Side-chain swaps in a minibinder against a phage head-tail connector protein

The target is the phage gp6-like head-tail connector protein from Marinitoga.

Target sequence: MVTIDNIKKIMPDEILDQLASDDVNTTDEVLQELIDNATNFINAIFLDFDENFKDEMIRNYVKKELYLNAGKIEEAQMIQESFNVAISQREKQKTSSAGKISYSSASQVFTNDELEKW

Starting minibinder: SPPLDNLKRRVRFVSRNQGVSEEDIEEVLEKIEEAESLRELINILMDFFSSIPGISRKQAQFITDSLMLTFIRAMARQ

In silico complex, binder last:
Amino acid sequence: MVTIDNIKKIMPDEILDQLASDDVNTTDEVLQELIDNATNFINAIFLDFDENFKDEMIRNYVKKELYLNAGKIEEAQMIQESFNVAISQREKQKTSSAGKISYSSASQVFTNDELEKW
Amino acid sequence: SPPLDNLKRRVRFVSRNQGVSEEDIEEVLEKIEEAESLRELINILMDFFSSIPGISRKQAQFITDSLMLTFIRAMARQ
Repeated sequence: MVTIDNIKKIMPDEILDQLASDDVNTTDEVLQELIDNATNFINAIFLDFDENFKDEMIRNYVKKELYLNAGKIEEAQMIQESFNVAISQREKQKTSSAGKISYSSASQVFTNDELEKW
Repeated sequence: SPPLDNLKRRVRFVSRNQGVSEEDIEEVLEKIEEAESLRELINILMDFFSSIPGISRKQAQFITDSLMLTFIRAMARQ
């Protein structure tokens, strides 16, 4: 399970305060929302991955979203690339007769029918 | 809607940090509110972020994908 304290152990408070600036919410509120979103995303996509791997992916996804929100796009992209590589490596290790997961963009992940739904 | 409100908030936040004027931000937020499909939303975001000076098309795609993935997951939960 990923908590705010887990994030604070890998990122200095000064950096978190800078990246999580929001007119309305505190740093902890922004972090908790990002953790909740990442946890839901990773758990929904990676049902059969071990908890330690998923926790690492959740932490990295939270970092990516923090940098993205702060407008640090190159940093966010580097984290996303590392995330995608780690997923791809784990998919190769778990390869079976089942299909592979790919999510390089929203338009590549969803069918035309799904894209026309609202 | 809560997912749409969240998307608009994130677009505003990222755009301010890229130095986009409040006028241009409000314009894109209105287009987002009026969008009628996920494809239309993706096109609005791609056009908007691609227009920001210093943002490459690859970067615009990255931002758009990140925002839309969160939005689509939130929509699917309801």

Every structure and binding effect described here is predicted by computation, and none has been measured.

The first step swaps arginine 77 to histidine in the binder's fourth helix, and binding to the target probably persists unchanged. Arg77 rests against target Asn40, whereas the shorter histidine finds no lasting partner. That contact appears to contribute little here, and the starting design remains the parent sequence.

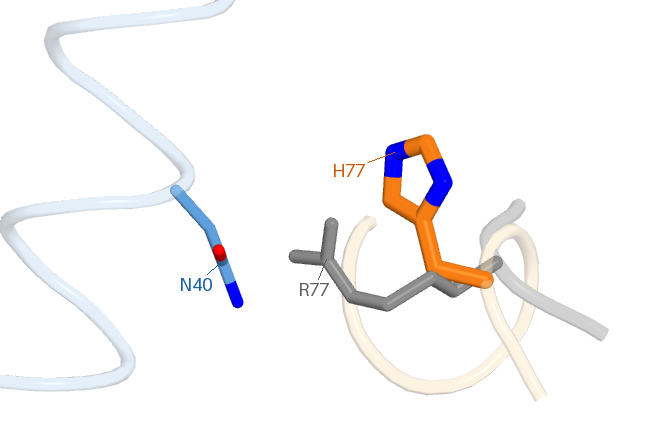
Arginine 77 to histidine near target Asn40, with the old side chain in gray, the new one in orange and target residues in blue. Dashes in these pictures mark polar contacts in a single prediction; the description keeps to bonds found in a majority of the models.

The next step evaluates arginine 73 to asparagine, one turn away, which helps predicted binding. Arg73 lies against target Phe41, while Asn73 hydrogen-bonds to target Asn37, and binder Thr70 gains a hydrogen bond to target Glu65. A short amide can both donate and accept hydrogen bonds, which may suit this polar patch better than a long, charged side chain. Asn73 enters the parent sequence.

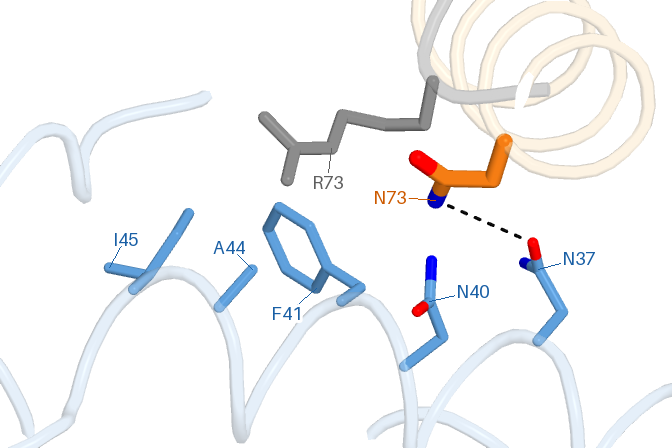
Arginine 73 to asparagine, with target Asn37, Asn40 and Phe41.

For threonine 70 to serine together with asparagine 73 to arginine, the predicted binding call is a loss. Ser70 preserves the hydrogen bond to target Glu65, but Arg73 gives up the bond to target Asn37 and returns to Phe41. The reversal at position 73 is the likelier cause, although this step alone cannot separate the swaps. Neither is kept.

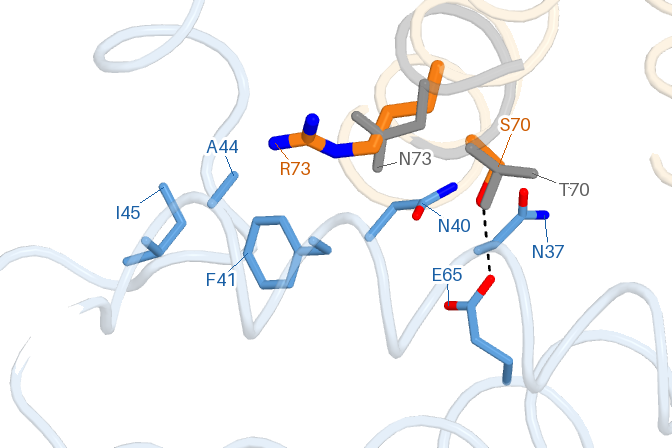
Threonine 70 to serine and asparagine 73 to arginine, with target Asn37, Phe41 and Glu65.

For the phenylalanine 13 to isoleucine variant, in the binder's first helix, binding probably stays as it is. The ring lies against target Asp22, while isoleucine only grazes Asp22 and Asn69. A nonpolar ring may gain little from an acidic neighbor, and the parent sequence keeps Phe13.

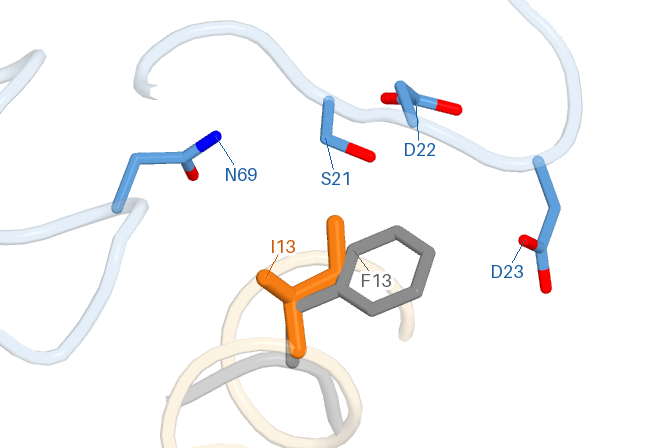
Phenylalanine 13 to isoleucine, with target Ser21, Asp22, Asp23 and Asn69.

Threonine 70 to serine, evaluated by itself, helps predicted binding. Serine retains the hydrogen bond to target Glu65 and adds one from its backbone to target Asn37. Binder Asn73 also settles against Asn37, Arg77 forms a salt bridge with target Glu33, and Arg9 meets target Val24. Removing threonine's methyl group may let the fourth helix seat more closely while preserving the hydroxyl. Ser70 is carried forward, and the result points to Arg73 as the liability in the earlier pair.

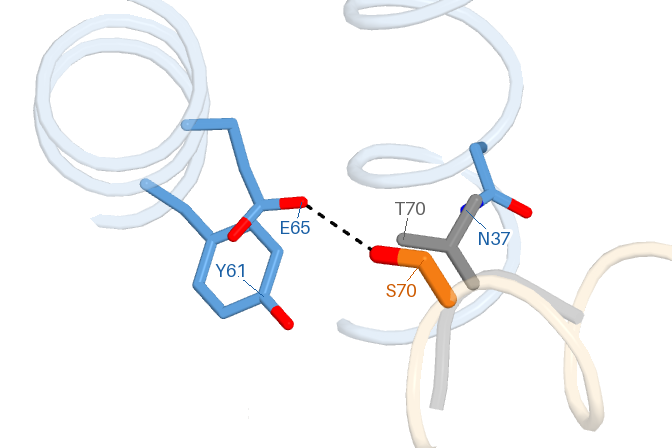
Threonine 70 to serine, with target Asn37, Tyr61 and Glu65.

The predicted call for asparagine 17 to valine, in the first helix, with asparagine 73 to arginine is a loss. Asn17 hydrogen-bonds to the target backbone at Asn69 and Ala70, which valine's side chain cannot do; it sits against target Gly71 instead. Arg73 keeps contact with target Phe41 but forfeits the hydrogen bonds to Asn37 and Asn40. Binder Arg77 trades its salt bridge with target Glu33 for a hydrogen bond to Asn37. Both swaps remove polar contacts, so either could contribute, and both are dropped.

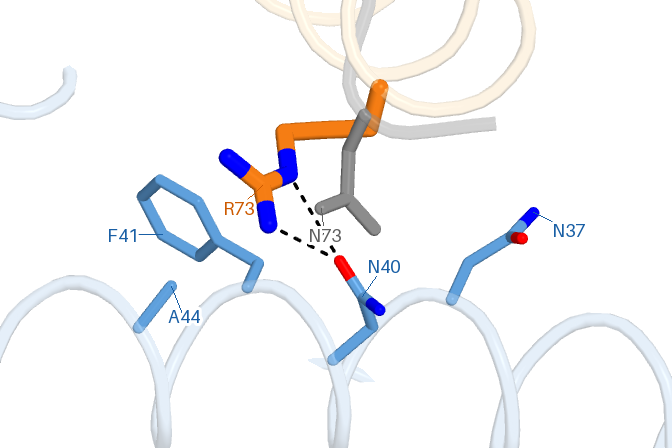
Asparagine 73 to arginine, with target Asn37, Asn40, Phe41 and Ala44.

With phenylalanine 62 to serine, in the fourth helix, binding probably deteriorates sharply. Phe62 nestles among target Lys64, Ile73, Ala76, Gln77 and Gln80, whose aliphatic portions offer a broad surface for a ring. The serine variant cannot be placed on the target with confidence, so its contacts are unknown. Phe62 appears to be an anchor that a small polar residue cannot replace, and it stays.

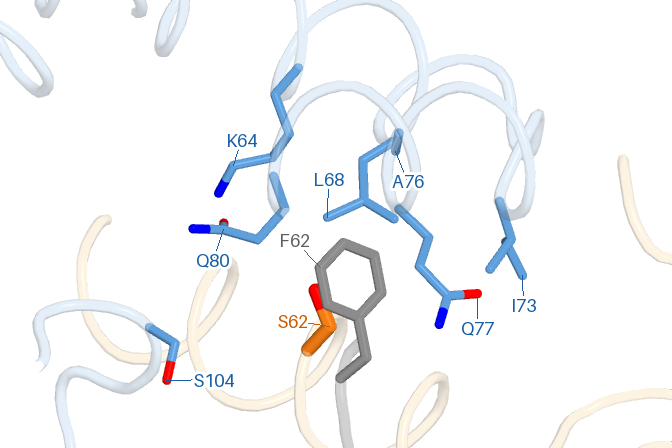
Phenylalanine 62 to serine, with target Lys64, Leu68, Ile73, Ala76, Gln77 and Gln80.

A step combining lysine 58 to phenylalanine with asparagine 73 to glutamine, both in the fourth helix, hurts predicted binding severely. Phe58 makes fuller contact with target Gln77 than the lysine does. Gln73 touches target Phe41 but loses the hydrogen bonds to Asn37 and Asn40, and binder Arg77 no longer lies against target Asp36 and Asn40. Glutamine offers the same amide on a side chain one carbon longer, so reach may matter as much as chemistry. A cost from Phe58 cannot be excluded, and the pair is discarded.

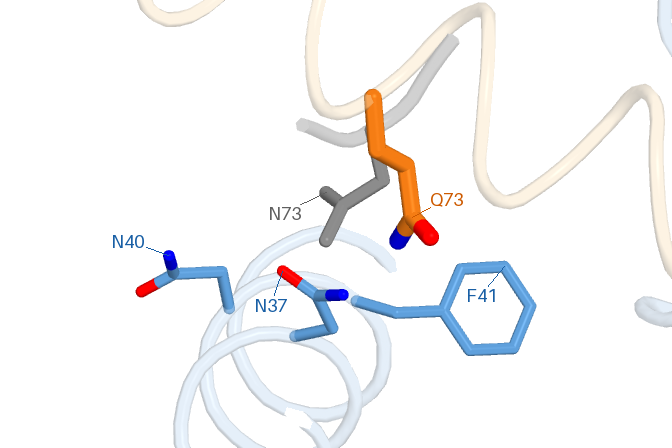
Asparagine 73 to glutamine, with target Asn37, Asn40 and Phe41.

For valine 14 to isoleucine in the first helix with alanine 74 to methionine in the fourth, the predicted call is a gain. Val14 contacts target Asn69, and the larger isoleucine also reaches Leu68. Met74 only brushes target Glu33 and Asn37, and the backbone hydrogen bond from Ala74 to Asn37 disappears. Elsewhere, binder Ser70 gains a hydrogen bond to Asn37, while Arg9 and Phe13 shift toward target Asp22, the arginine forming a salt bridge. Added hydrophobic contact with Leu68 is a plausible explanation, but neither swap is isolated. Both join the parent sequence.

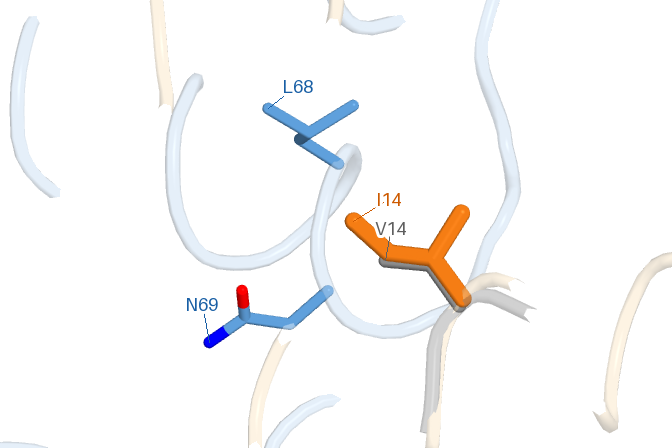
Valine 14 to isoleucine, with target Leu68 and Asn69.

For the asparagine 17 to arginine variant, binding probably persists unchanged. Asn17 lies against target Ala70 and hydrogen-bonds to its backbone. Arginine does the same, adding a backbone bond at target Asn69 and contact with Gly71. Either donor seems to serve, with the extra contacts perhaps offset by the cost of ordering a flexible side chain. Asn17 is retained.

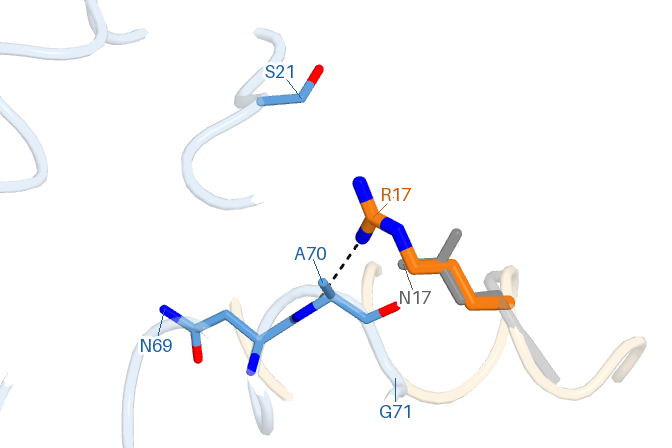
Asparagine 17 to arginine, with target Ser21, Asn69, Ala70 and Gly71.

Evaluated together, asparagine 73 to histidine and methionine 74 to phenylalanine hurt predicted binding greatly. His73 contacts target Phe41 without reproducing the hydrogen bonds to Asn37 and Asn40, and binder Ser70 also loses its bond to Asn37. Phe74, like methionine, only skims target Glu33 and Asn37. The contact changes point mainly to position 73, where a rigid ring may misplace the polar atoms, though the swaps are not separated. Neither is adopted.

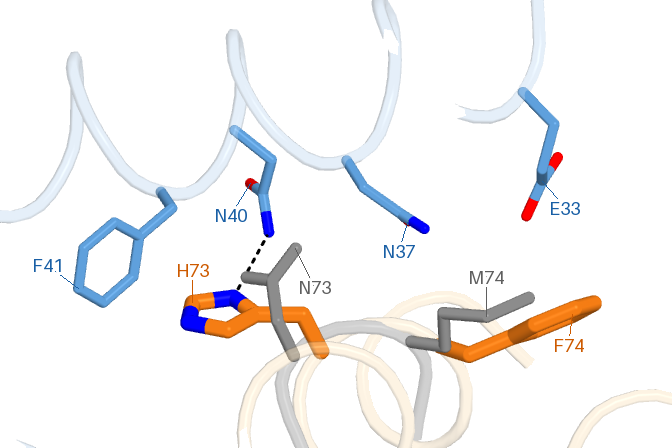
Asparagine 73 to histidine and methionine 74 to phenylalanine, with target Glu33, Asn37, Asn40 and Phe41.

The predicted call for leucine 38 to asparagine, in the third helix, is no change. Leu38 lies against target Leu115, and their backbones share a hydrogen bond, whereas Asn38 holds no consistent contact. Binder Arg9 regains contact with target Val24. This hydrophobic pairing near the target's C-terminus seems dispensable, but the swap offers no advantage and Leu38 stays.

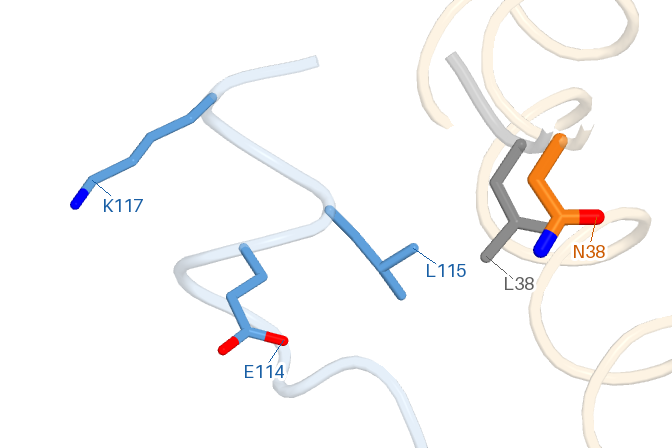
Leucine 38 to asparagine, with target Glu114, Leu115 and Lys117.

With leucine 69 to alanine, in the fourth helix, binding probably holds steady. Leucine makes only glancing contact with target Tyr61, Tyr103 and Ala106, and alanine with Tyr61 and Gln108, so trimming the side chain likely removes little buried surface. Binder Ser70 loses its hydrogen bond to target Asn37 without evident cost. The parent sequence keeps Leu69.

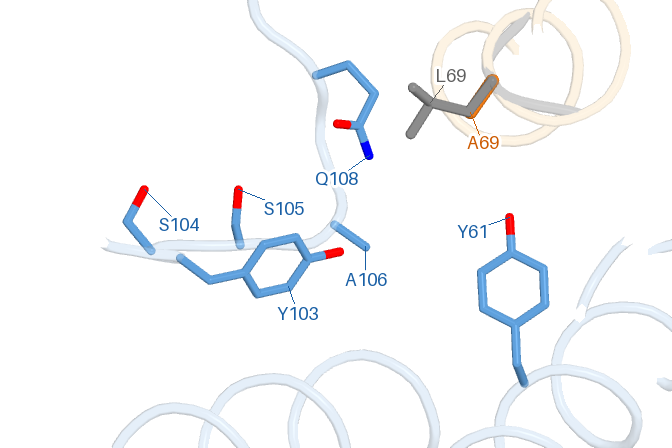
Leucine 69 to alanine, with target Tyr61, Tyr103, Ala106 and Gln108.

Aspartate 65 to lysine, on the same helix, neither helps nor hurts predicted binding. Asp65 sits against target Ser105, while the longer lysine reaches target Phe110 and hydrogen-bonds to its backbone. Binder Ile42 also meets target Trp118. Tolerance of a charge reversal suggests that this position does not depend on a particular charge. The swap is not carried forward.

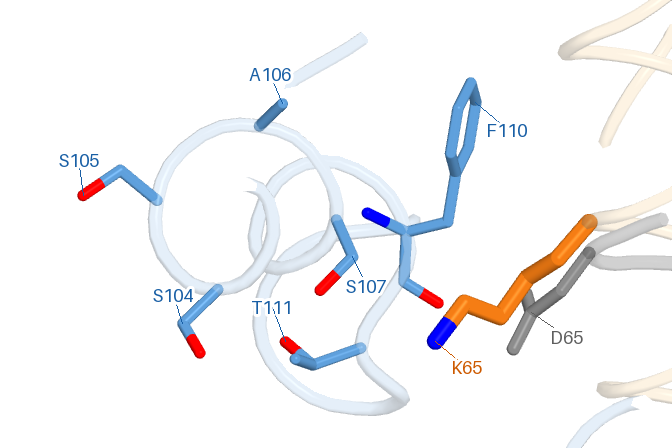
Aspartate 65 to lysine, with target Ser105, Ala106 and Phe110.

For asparagine 73 to arginine with methionine 74 to alanine, the predicted call is a large loss. Arg73 again retains only the contact with target Phe41, and Ala74 loses methionine's light touch on target Glu33 and Asn37. The hydrogen bond from binder Ser70 to Asn37 and the salt bridge from Arg77 to Glu33 also vanish. This fits the other replacements of Asn73, although removing methionine may add to the effect. Both swaps are dropped.

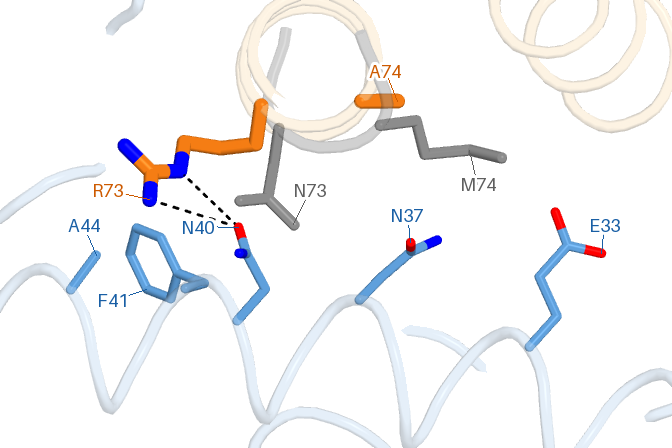
Asparagine 73 to arginine and methionine 74 to alanine, with target Glu33, Asn37, Asn40 and Phe41.

For the phenylalanine 62 to tyrosine variant, binding probably deteriorates greatly. Tyrosine hydrogen-bonds to the backbone of target Ala76 and stays against Ala76, Gln77 and Gln80, but leaves Lys64 and Ile73. Binder Ser66 loses its hydrogen bond to target Lys64, and Arg9 its salt bridge with target Asp22. Accommodating the hydroxyl may displace the ring and disturb the wider interface. Together with the serine result, this suggests a site that needs a large, wholly nonpolar side chain. Phe62 remains.

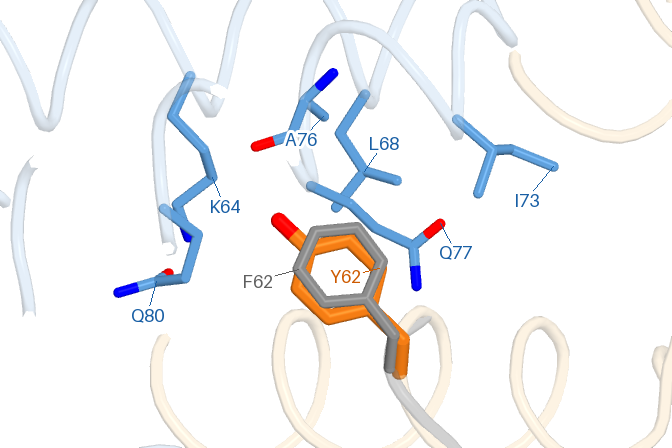
Phenylalanine 62 to tyrosine, with target Lys64, Ile73, Ala76, Gln77 and Gln80.

Isoleucine 55 to valine, in a binder loop, is evaluated as having no clear effect on predicted binding. Both side chains lie at the fringe of target Ile73. Binder Phe62 loses its own contact with Ile73, which suggests that this contact alone does not account for the ring's importance. Ile55 is kept.

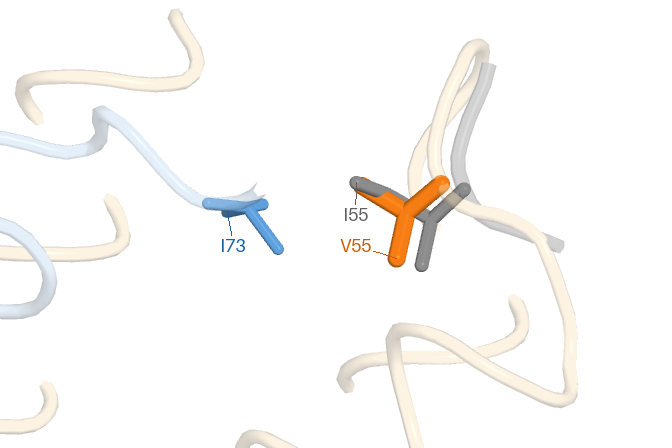
Isoleucine 55 to valine, with target Ile73.

The predicted call for arginine 39 to lysine in the third helix with phenylalanine 71 to tyrosine in the fourth is no change. Lysine preserves the salt bridge to target Glu116 but not the backbone hydrogen bond to Leu115. Tyr71 loses the contact that phenylalanine makes with target Trp118. Small gains elsewhere, including binder Met74 against target Glu33, may compensate, or these C-terminal contacts may matter little. The parent sequence is unaltered.

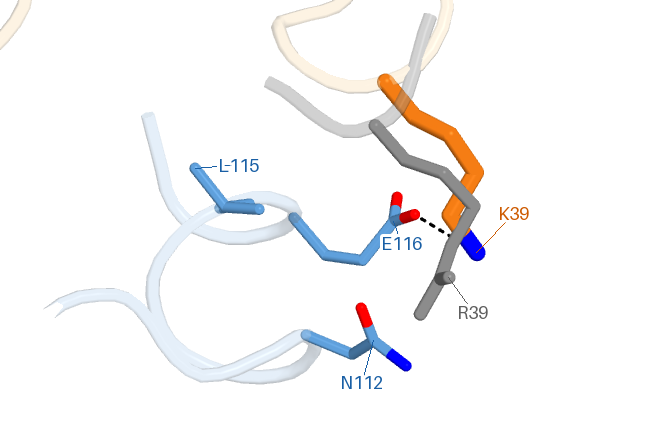
Arginine 39 to lysine, with target Asn112, Leu115 and Glu116.

With glutamine 18 to valine, in the first helix, binding probably persists unchanged. Gln18 hydrogen-bonds to the backbone of target Gly71 and contacts Ile73, whereas valine simply rests against Gly71. New hydrogen bonds from binder Asp65 to the target backbone at Ser105 and Ala106 may offset the lost one. Gln18 stays.

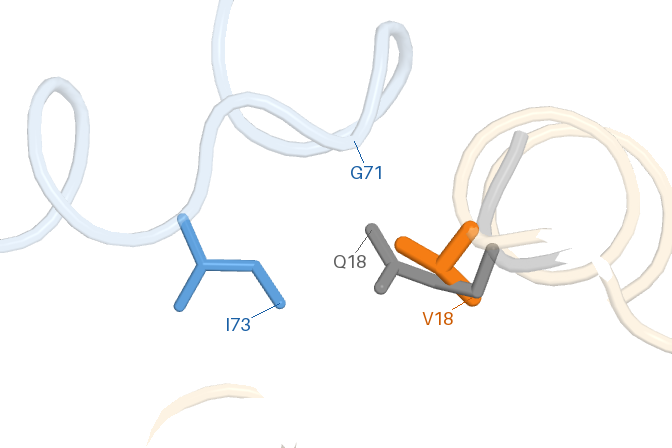
Glutamine 18 to valine, with target Gly71 and Ile73.

The best design overall carries valine 14 to isoleucine, threonine 70 to serine, arginine 73 to asparagine and alanine 74 to methionine. It is predicted to bind far better than the starting design, and its interface is modelled with confidence.

Final minibinder: SPPLDNLKRRVRFISRNQGVSEEDIEEVLEKIEEAESLRELINILMDFFSSIPGISRKQAQFITDSLMLSFINMMARQ

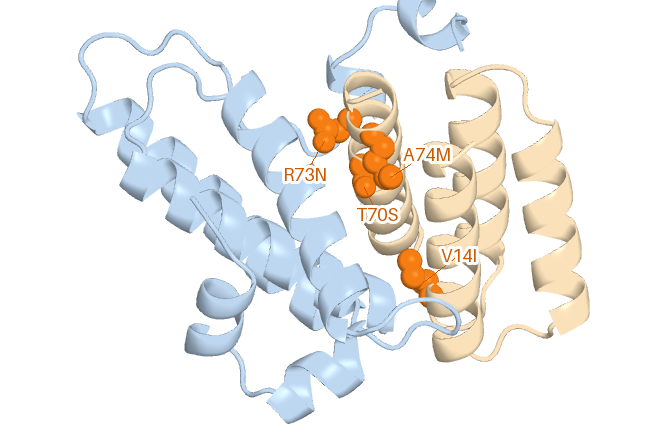
The whole final complex, with the target in pale blue, the binder in pale orange and side chains that differ from the start as orange spheres.

Against this target, the predictions favor a binder built around positions 62 and 73 of the fourth helix. Position 62 calls for the nonpolar ring of phenylalanine against target Lys64, Ile73, Ala76, Gln77 and Gln80. Position 73 calls for the short amide of asparagine, hydrogen-bonded to target Asn37 and Asn40 beside Phe41. Serine is preferred to threonine at position 70, near the same patch. Isoleucine at 14, reaching target Leu68, and methionine at 74 are favored as a pair, with their separate contributions unresolved.

The predictions are indifferent to the swaps tried at binder positions 13, 38, 55, 65, 69 and 18, to the paired swaps at 39 and 71, and to arginine at 17. Histidine at 77 is neutral in the starting design, before Arg77 forms its salt bridges. The choices to avoid are serine or tyrosine at 62 and arginine at 73, and probably also glutamine or histidine at 73, each tested only alongside another swap.